Designing a minibinder against a Catenulispora acetyltransferase

The target is a GCN5-related N-acetyltransferase from Catenulispora, or possibly one domain of it.

Target sequence: MRTARPGDLYRIAELESQLFGHLGFSHSALLQLYGTSGEAWLVAEDLEGVWGYALTTRAMDDPRVGWILALGVHSERRGEHIGRALLDESIVELRSRDMDTIKLTVEPGNLAAYALYIQAGFQDTGQIKEGDIGDGMPRKILTLLLPTVLAASQPEEPADEQHEEQVPEDIAGISLDFQDRFPRA

Starting minibinder, 71 residues: QSPFDGMTDEQLEQFKKLAAEFGVEVIEEEEDGEALLILKFKNKDGSTEETKAYTLEEFLDIIQDHIEENQ

In silico complex, binder last:
Amino acid sequence: MRTARPGDLYRIAELESQLFGHLGFSHSALLQLYGTSGEAWLVAEDLEGVWGYALTTRAMDDPRVGWILALGVHSERRGEHIGRALLDESIVELRSRDMDTIKLTVEPGNLAAYALYIQAGFQDTGQIKEGDIGDGMPRKILTLLLPTVLAASQPEEPADEQHEEQVPEDIAGISLDFQDRFPRA
Amino acid sequence: QSPFDGMTDEQLEQFKKLAAEFGVEVIEEEEDGEALLILKFKNKDGSTEETKAYTLEEFLDIIQDHIEENQ
């Protein structure tokens, strides 16, 4: 797992086309998006090349909200936990950039992706992304709320560490020894 | 270990309702104290299939293959 580079964008576009056809991001679209958000993008790479990717961005109207724009794994490499690893590392990356809410869209019929996101702690609150992208099926918006230390502004009864119960289990091992402030990169 | 570790009962019921809309019935079962899923599919030709999934990875692979076969 590593951060994406501009040189990866042709390969990512190829994977997008294989996975999503005409609805996939073109190389030119990826190049433009990379200029605004590409520092947080991840690829899954081995000795043979890039086999998966996670594309993310910060919401314009709320800088503590991040979006996963795309999460893709080559079909011959599914079942190797690559998709879950990309998701988990993207959550870590976005949280390190001061985001406390992560959103994505999923086609309702993509049951495998839906289950993956729910298992990762995303919640389906019934929100739907408005706007038909041409296939007649509205996309669901799934939301992951990350734990915050700002609970002091809403004092809860015991200040013990029972907040760990509200952290999704896949990130329950994330250490609070995240040293301090977000990186200056 | 259960294929649903990490899902609450409410999330699992929500998933079952969604899956049913796409012709996939998900039934929780137990064998020898281990949780598993029975997946019942309606194919586009009207036939039905049933299979078992013992892990999350099996479950996701079975679902994905069904989606690809039925577009």

Every structure and effect on binding here is a computed prediction, and none has been measured.

The site centres on a target helix bearing L111, Y114, A115, I118 and Q119, flanked by loop residues such as P108, G109, Q123 and D124 and by K140 on a strand. The starting binder, our first lead, meets it with F15, L18 and F22 from helix 1, L56, L60 and I63 from helix 2, and M7 from a loop, among others. All swaps are in the binder.

1. Problem: Is the F22I design predicted to bind the target more strongly? Solution: No, it is predicted to bind far more weakly. In the current lead, the F22 ring on helix 1 lies against target P108, G109, L111 and M137. With isoleucine, the binder has no reliable placement, suggesting that a shorter, branched side chain cannot cover the same patch.

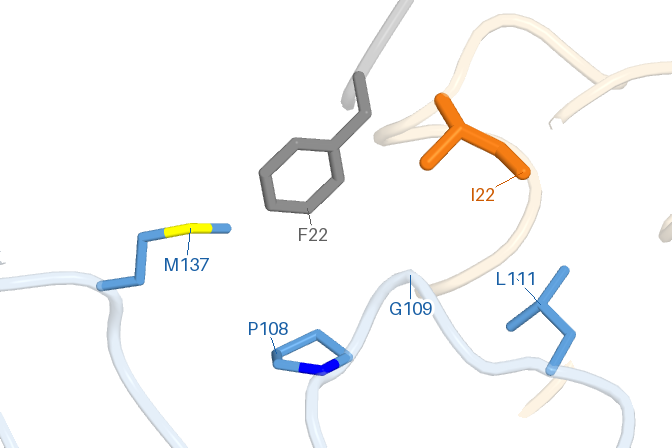
F22I beside target P108, G109, L111 and M137, with the old side chain gray, the new one orange and target residues blue. These views use one predicted model apiece and draw its polar contacts as dashes; the text goes by what most predictions agree on, which may be fewer bonds.

2. Problem: How does a design with D5T, Q14W and L18V fare against the current lead? Solution: It is predicted to fare far worse. Binder loop residue D5 hydrogen-bonds through its backbone to target Q119. On helix 1, Q14 bonds to the target's D124 backbone, and L18 nestles among target P108, L111, Y114 and K140. The new design cannot be placed with confidence, and the blame cannot be pinned on any one swap.

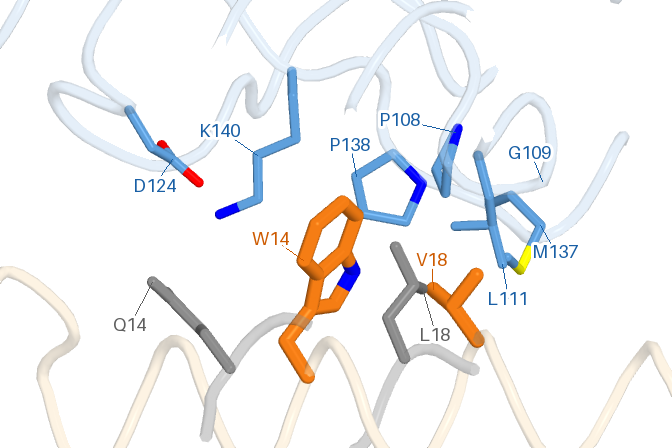
L18V and Q14W, with target residues including P108, L111, D124 and K140.

3. Problem: Is F15Y an upgrade? Solution: No, more of a predicted sidegrade. Phenylalanine on helix 1 touches target L111, Y114 and A115, while tyrosine, in a shifted pose, trades L111 for I118. Binder Q11 and E21 gain polar contacts, but M7 loses its packing, so the changes may cancel. F15 stays.

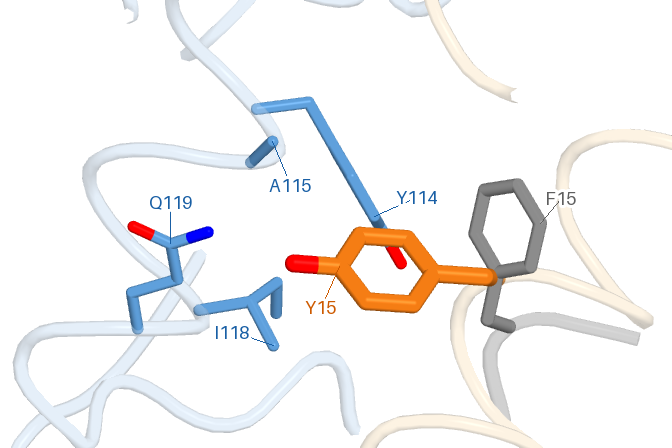
F15Y near target Y114, A115, I118 and Q119, with the old binder laid onto the new pose.

4. Problem: How is binding affected by F22L? Solution: Negatively, in the prediction. Leucine only grazes target L111, giving up the ring's contacts with P108, G109 and M137. The binder shifts, and its M7 loses its packing too. Being hydrophobic is apparently not enough at position 22.

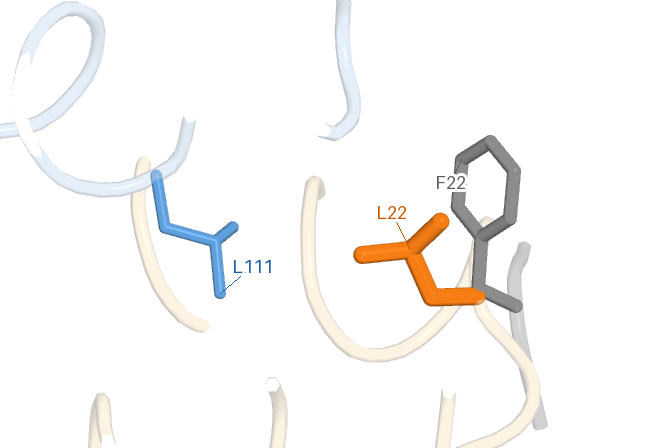
F22L beside target L111, with the old binder laid onto the new pose.

5. Problem: What does E68D do to complex formation? Solution: It is predicted to leave it about unchanged. E68 on helix 2 forms a salt bridge with target R78, which the shorter aspartate does not maintain. That bridge seems to contribute little, and the swap is not kept.

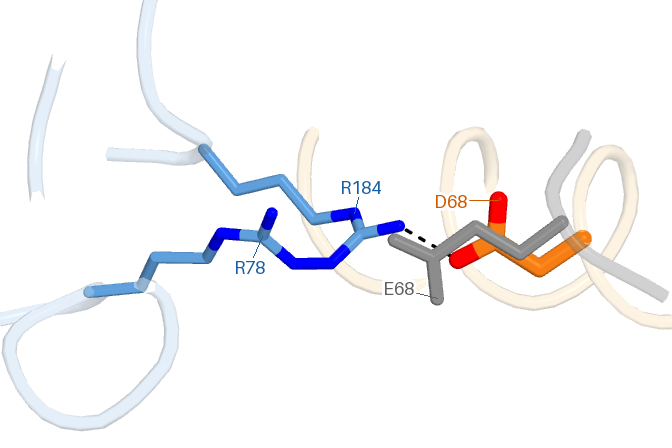
E68D with target R78 and R184.

6. Problem: Is the E57D design predicted to bind more strongly? Solution: No, it appears comparable. E57 on helix 2 merely brushes target G79 and H81, whereas aspartate hydrogen-bonds to H81. Such a bond competes with water, which may explain the lack of gain. E57 stays.

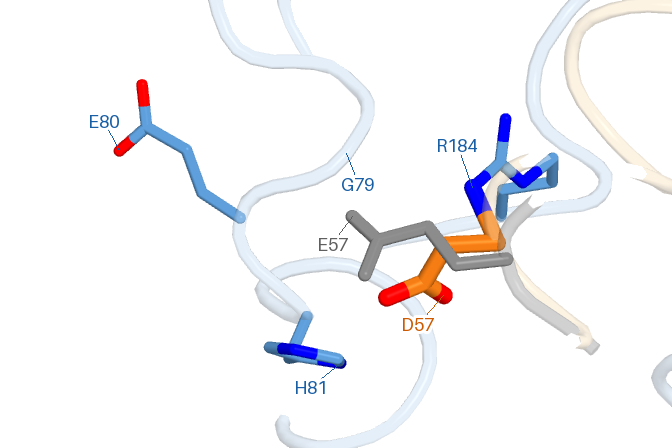
E57D with target G79, E80, H81 and R184.

7. Problem: How does L56T fare compared with the current lead? Solution: About equally, as modelled. L56 on helix 2 rests against target Q119, while the smaller threonine only skims Q119 and R184. As the pose shifts, binder Q11, F15 and E21 gain contacts and M7 loses its own, perhaps an even trade. L56 stays.

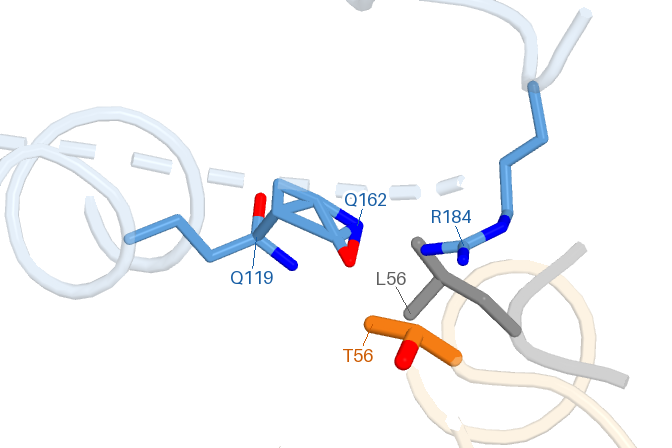
L56T with target Q119, Q162 and R184, the old binder overlaid on the new pose.

8. Problem: Is D61E an upgrade? Solution: No, the prediction is a sidegrade. D61 on helix 2 hardly reaches target G79, and the longer glutamate finds no lasting partner. With the charge preserved, little seems to be at stake, and the current lead stands.

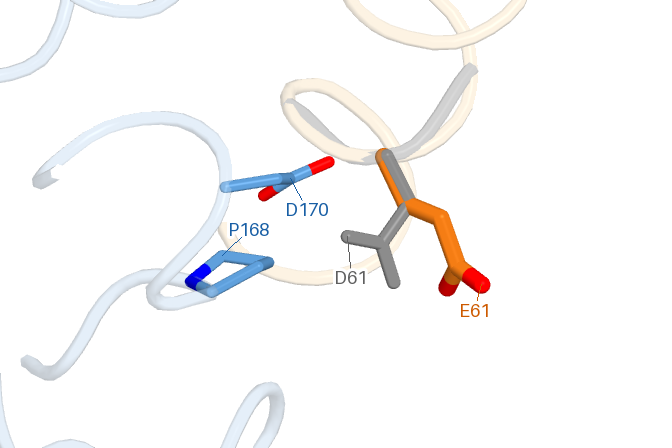
D61E with target P168 and D170, the old binder overlaid on the new pose.

9. Problem: How is binding affected by L18F? Solution: The predicted effect is negative. Leucine fits among target P108, L111, Y114 and K140, but phenylalanine leaves the binder without a dependable pose. The rigid ring may be too bulky for that space.

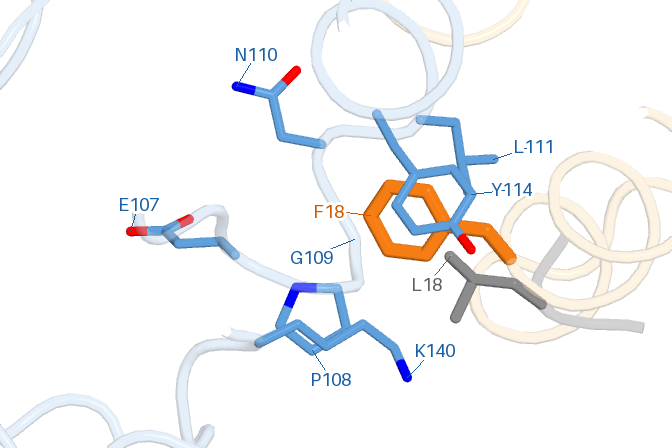
L18F laid onto the earlier design's pose, near target residues including P108, L111, Y114 and K140.

10. Problem: What should D65E do to complex formation? Solution: It is predicted to have little effect. Neither acid at this helix 2 position holds a contact with the target, so the extra length has nothing obvious to offer. D65 stays.

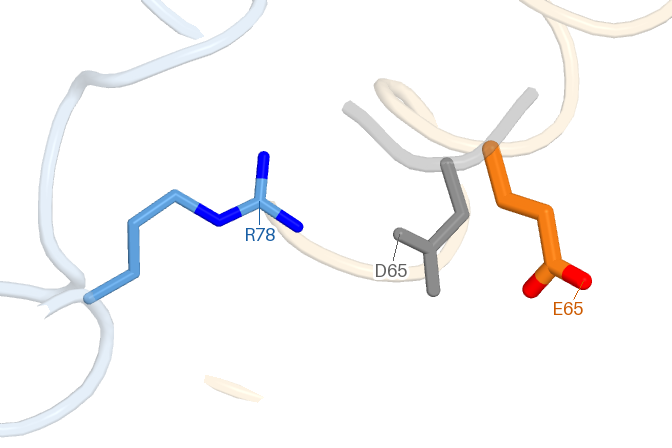
D65E with target R78.

11. Problem: Is the F22N design predicted to bind more strongly? Solution: No, it is expected to bind more weakly. Small, polar asparagine makes only glancing contact with target P108 and L111, and binder L18 loses touch with target K140. Together with isoleucine and leucine, this suggests that the position needs a broad aromatic face.

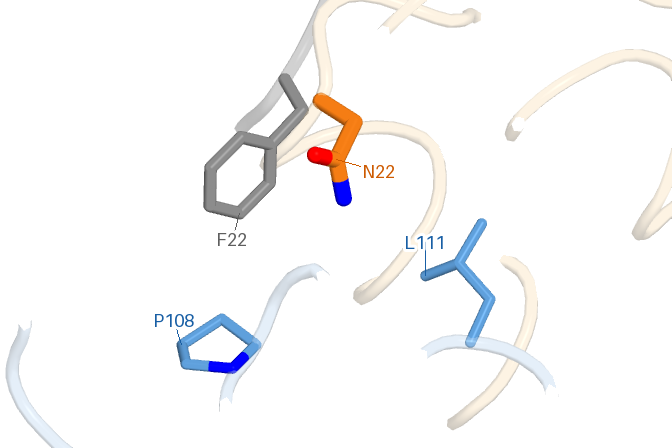
F22N beside target P108 and L111, the old binder overlaid on the new pose.

12. Problem: How does M7L fare against the current lead? Solution: It is predicted to fare better and becomes the current lead. Methionine in the binder's loop touches target A115, I118 and Q119, while leucine keeps only Q119. The pose shifts: binder Q11 hydrogen-bonds to the target's I118 backbone, F15 meets I118, and E21 forms a salt bridge with target K140, while some packing on target L111 and A112 is lost. The same gains appear with L56T without benefit, so they cannot be the whole explanation.

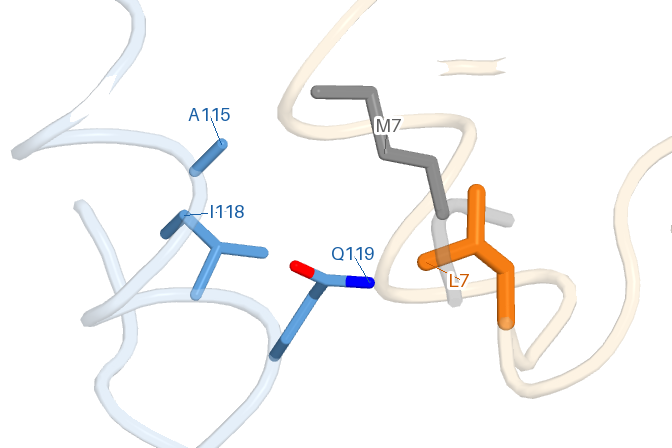
M7L beside target A115, I118 and Q119.

13. Problem: Is I63L an upgrade? Solution: Yes, a predicted upgrade, and it joins M7L in the current lead. Both side chains on helix 2 lean on target L111, so the contacts do not explain the gain. Leucine's greater preference for helices is one possible reason.

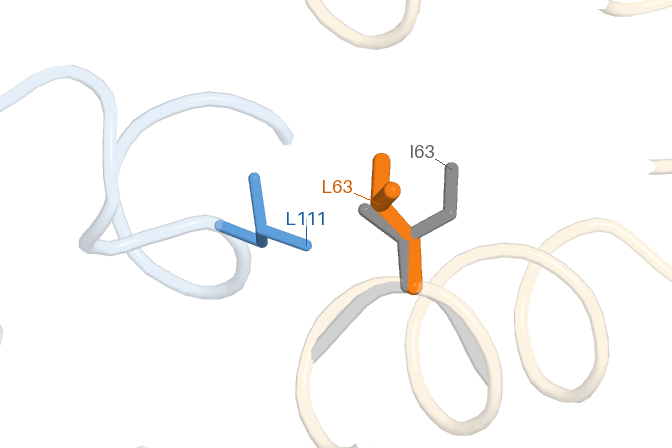
I63L beside target L111, the old binder overlaid on the new pose.

14. Problem: How is binding affected by S2T? Solution: Positively, by prediction, and the swap is carried forward. Neither residue in this binder loop has a stable target contact. Elsewhere, binder L18 loses target K140, and binder Q64 loses a hydrogen bond it had acquired with the target's G109 backbone. None of this accounts for the improvement.

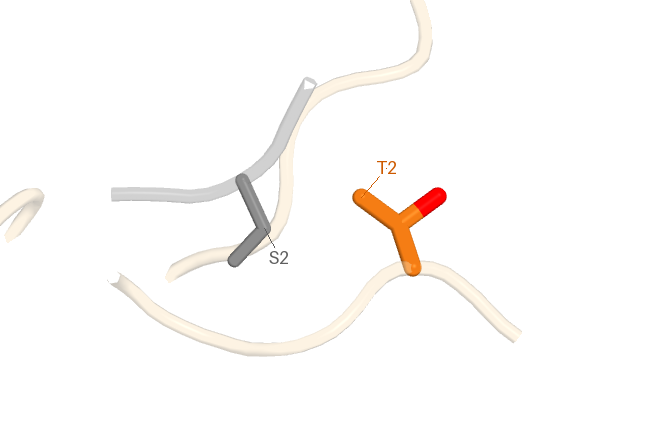
S2T, with the old binder overlaid on the new pose and no target residue close enough to draw.

15. Problem: What do E10N, L18I and T55N together do to complex formation? Solution: It is predicted to be favoured, and all three enter the current lead. On helix 1, N10 preserves the hydrogen bond from E10 to target Q123. L18 by now touches only target P108 and Y114, while isoleucine also reaches L111 and K140. Binder loop position 55 stays out of steady contact. In the shifted pose, binder Q14 bonds to target Q123, F22 regains target G109, and Q64 recovers its bond to that residue's backbone. A snugger fit at position 18 is plausible, but no swap can take sole credit.

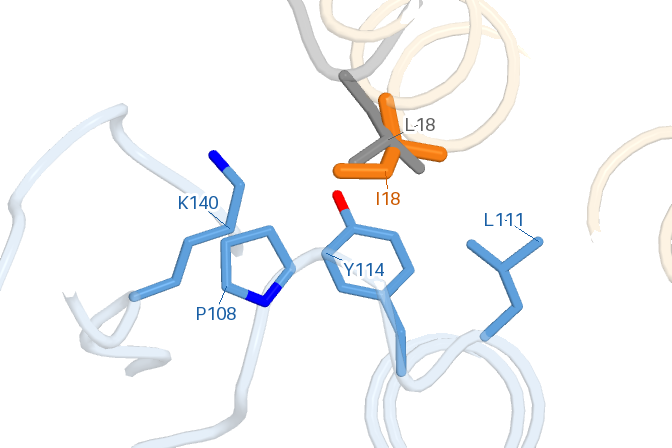
L18I among target P108, L111, Y114 and K140.

16. Problem: Is E68D, made on the current lead, predicted to strengthen binding? Solution: No, it appears comparable. Binder E68 has already lost its salt bridge to target R78, and aspartate finds no steady partner either. E68 stays.

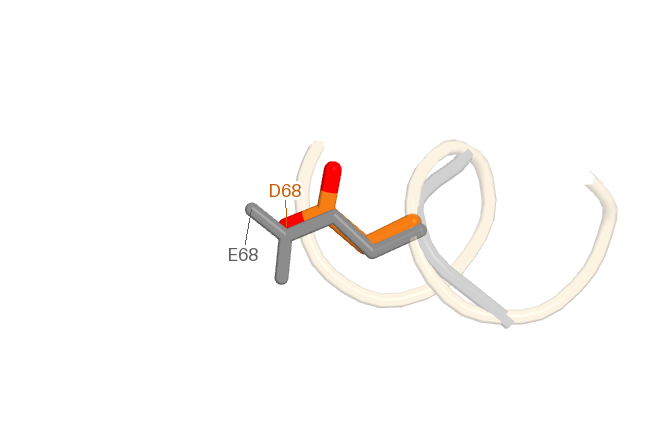
E68D, with the old binder overlaid on the new pose and no target residue near enough to show.

17. Problem: How does L60E fare compared with the current lead? Solution: It is predicted to fare worse and is dropped. Both side chains on helix 2 sit against target A115, though the pose shifts. Alanine offers a charge no partner, so glutamate probably pays for shedding water without compensation.

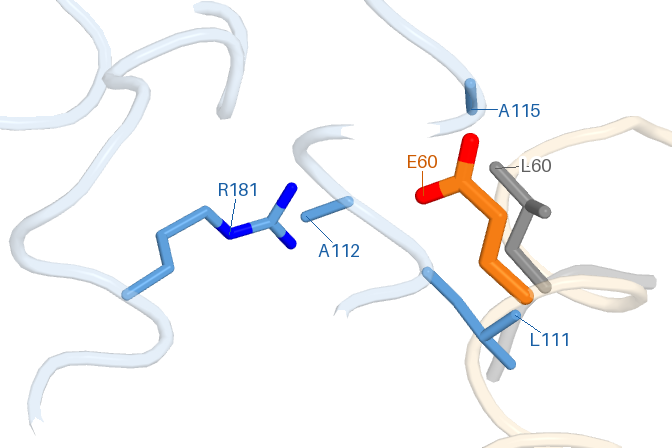
L60E with target L111, A112, A115 and R181.

The best overall is design 15, carrying S2T, M7L, E10N, L18I, T55N and I63L. It is predicted to be far better than the start, with a confidently modelled interface.

Its sequence: QTPFDGLTDNQLEQFKKIAAEFGVEVIEEEEDGEALLILKFKNKDGSTEETKAYNLEEFLDILQDHIEENQ

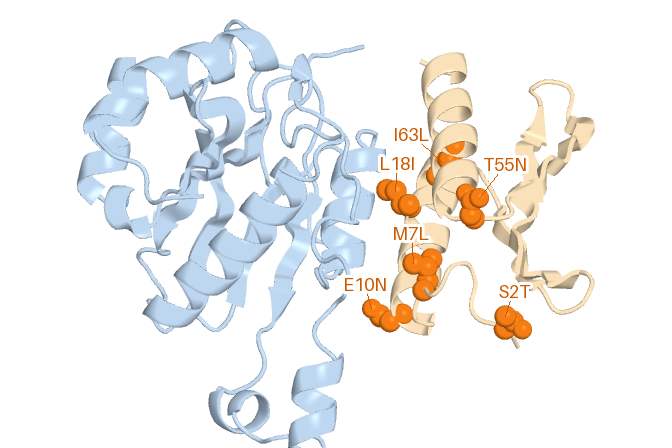
The whole final complex, with the target pale blue, the binder pale orange and side chains that differ from the start as orange spheres.

So what does this target want? The predictions favour a hydrophobic stripe on binder helix 1: phenylalanine at 22 over target P108 and G109, leucine or isoleucine at 18 beside target P108 and Y114, and an aromatic ring at 15 against the target helix. On helix 2, they favour leucines at 60 and 63, facing target A115 and L111. Leucine at 7 and threonine at 2 also help, for less clear reasons.

Around that core, the best design places binder N10, Q11, Q14 and Q64 as hydrogen-bond partners for target Q123 and the target backbone, and pairs E21 with target K140, though these contacts are not tested singly. Exchanging one acid for the other at binder positions 57, 61, 65 or 68 makes little predicted difference. The predictions argue against a smaller, non-aromatic side chain at 22, a bulky ring at 18 and a negative charge at 60.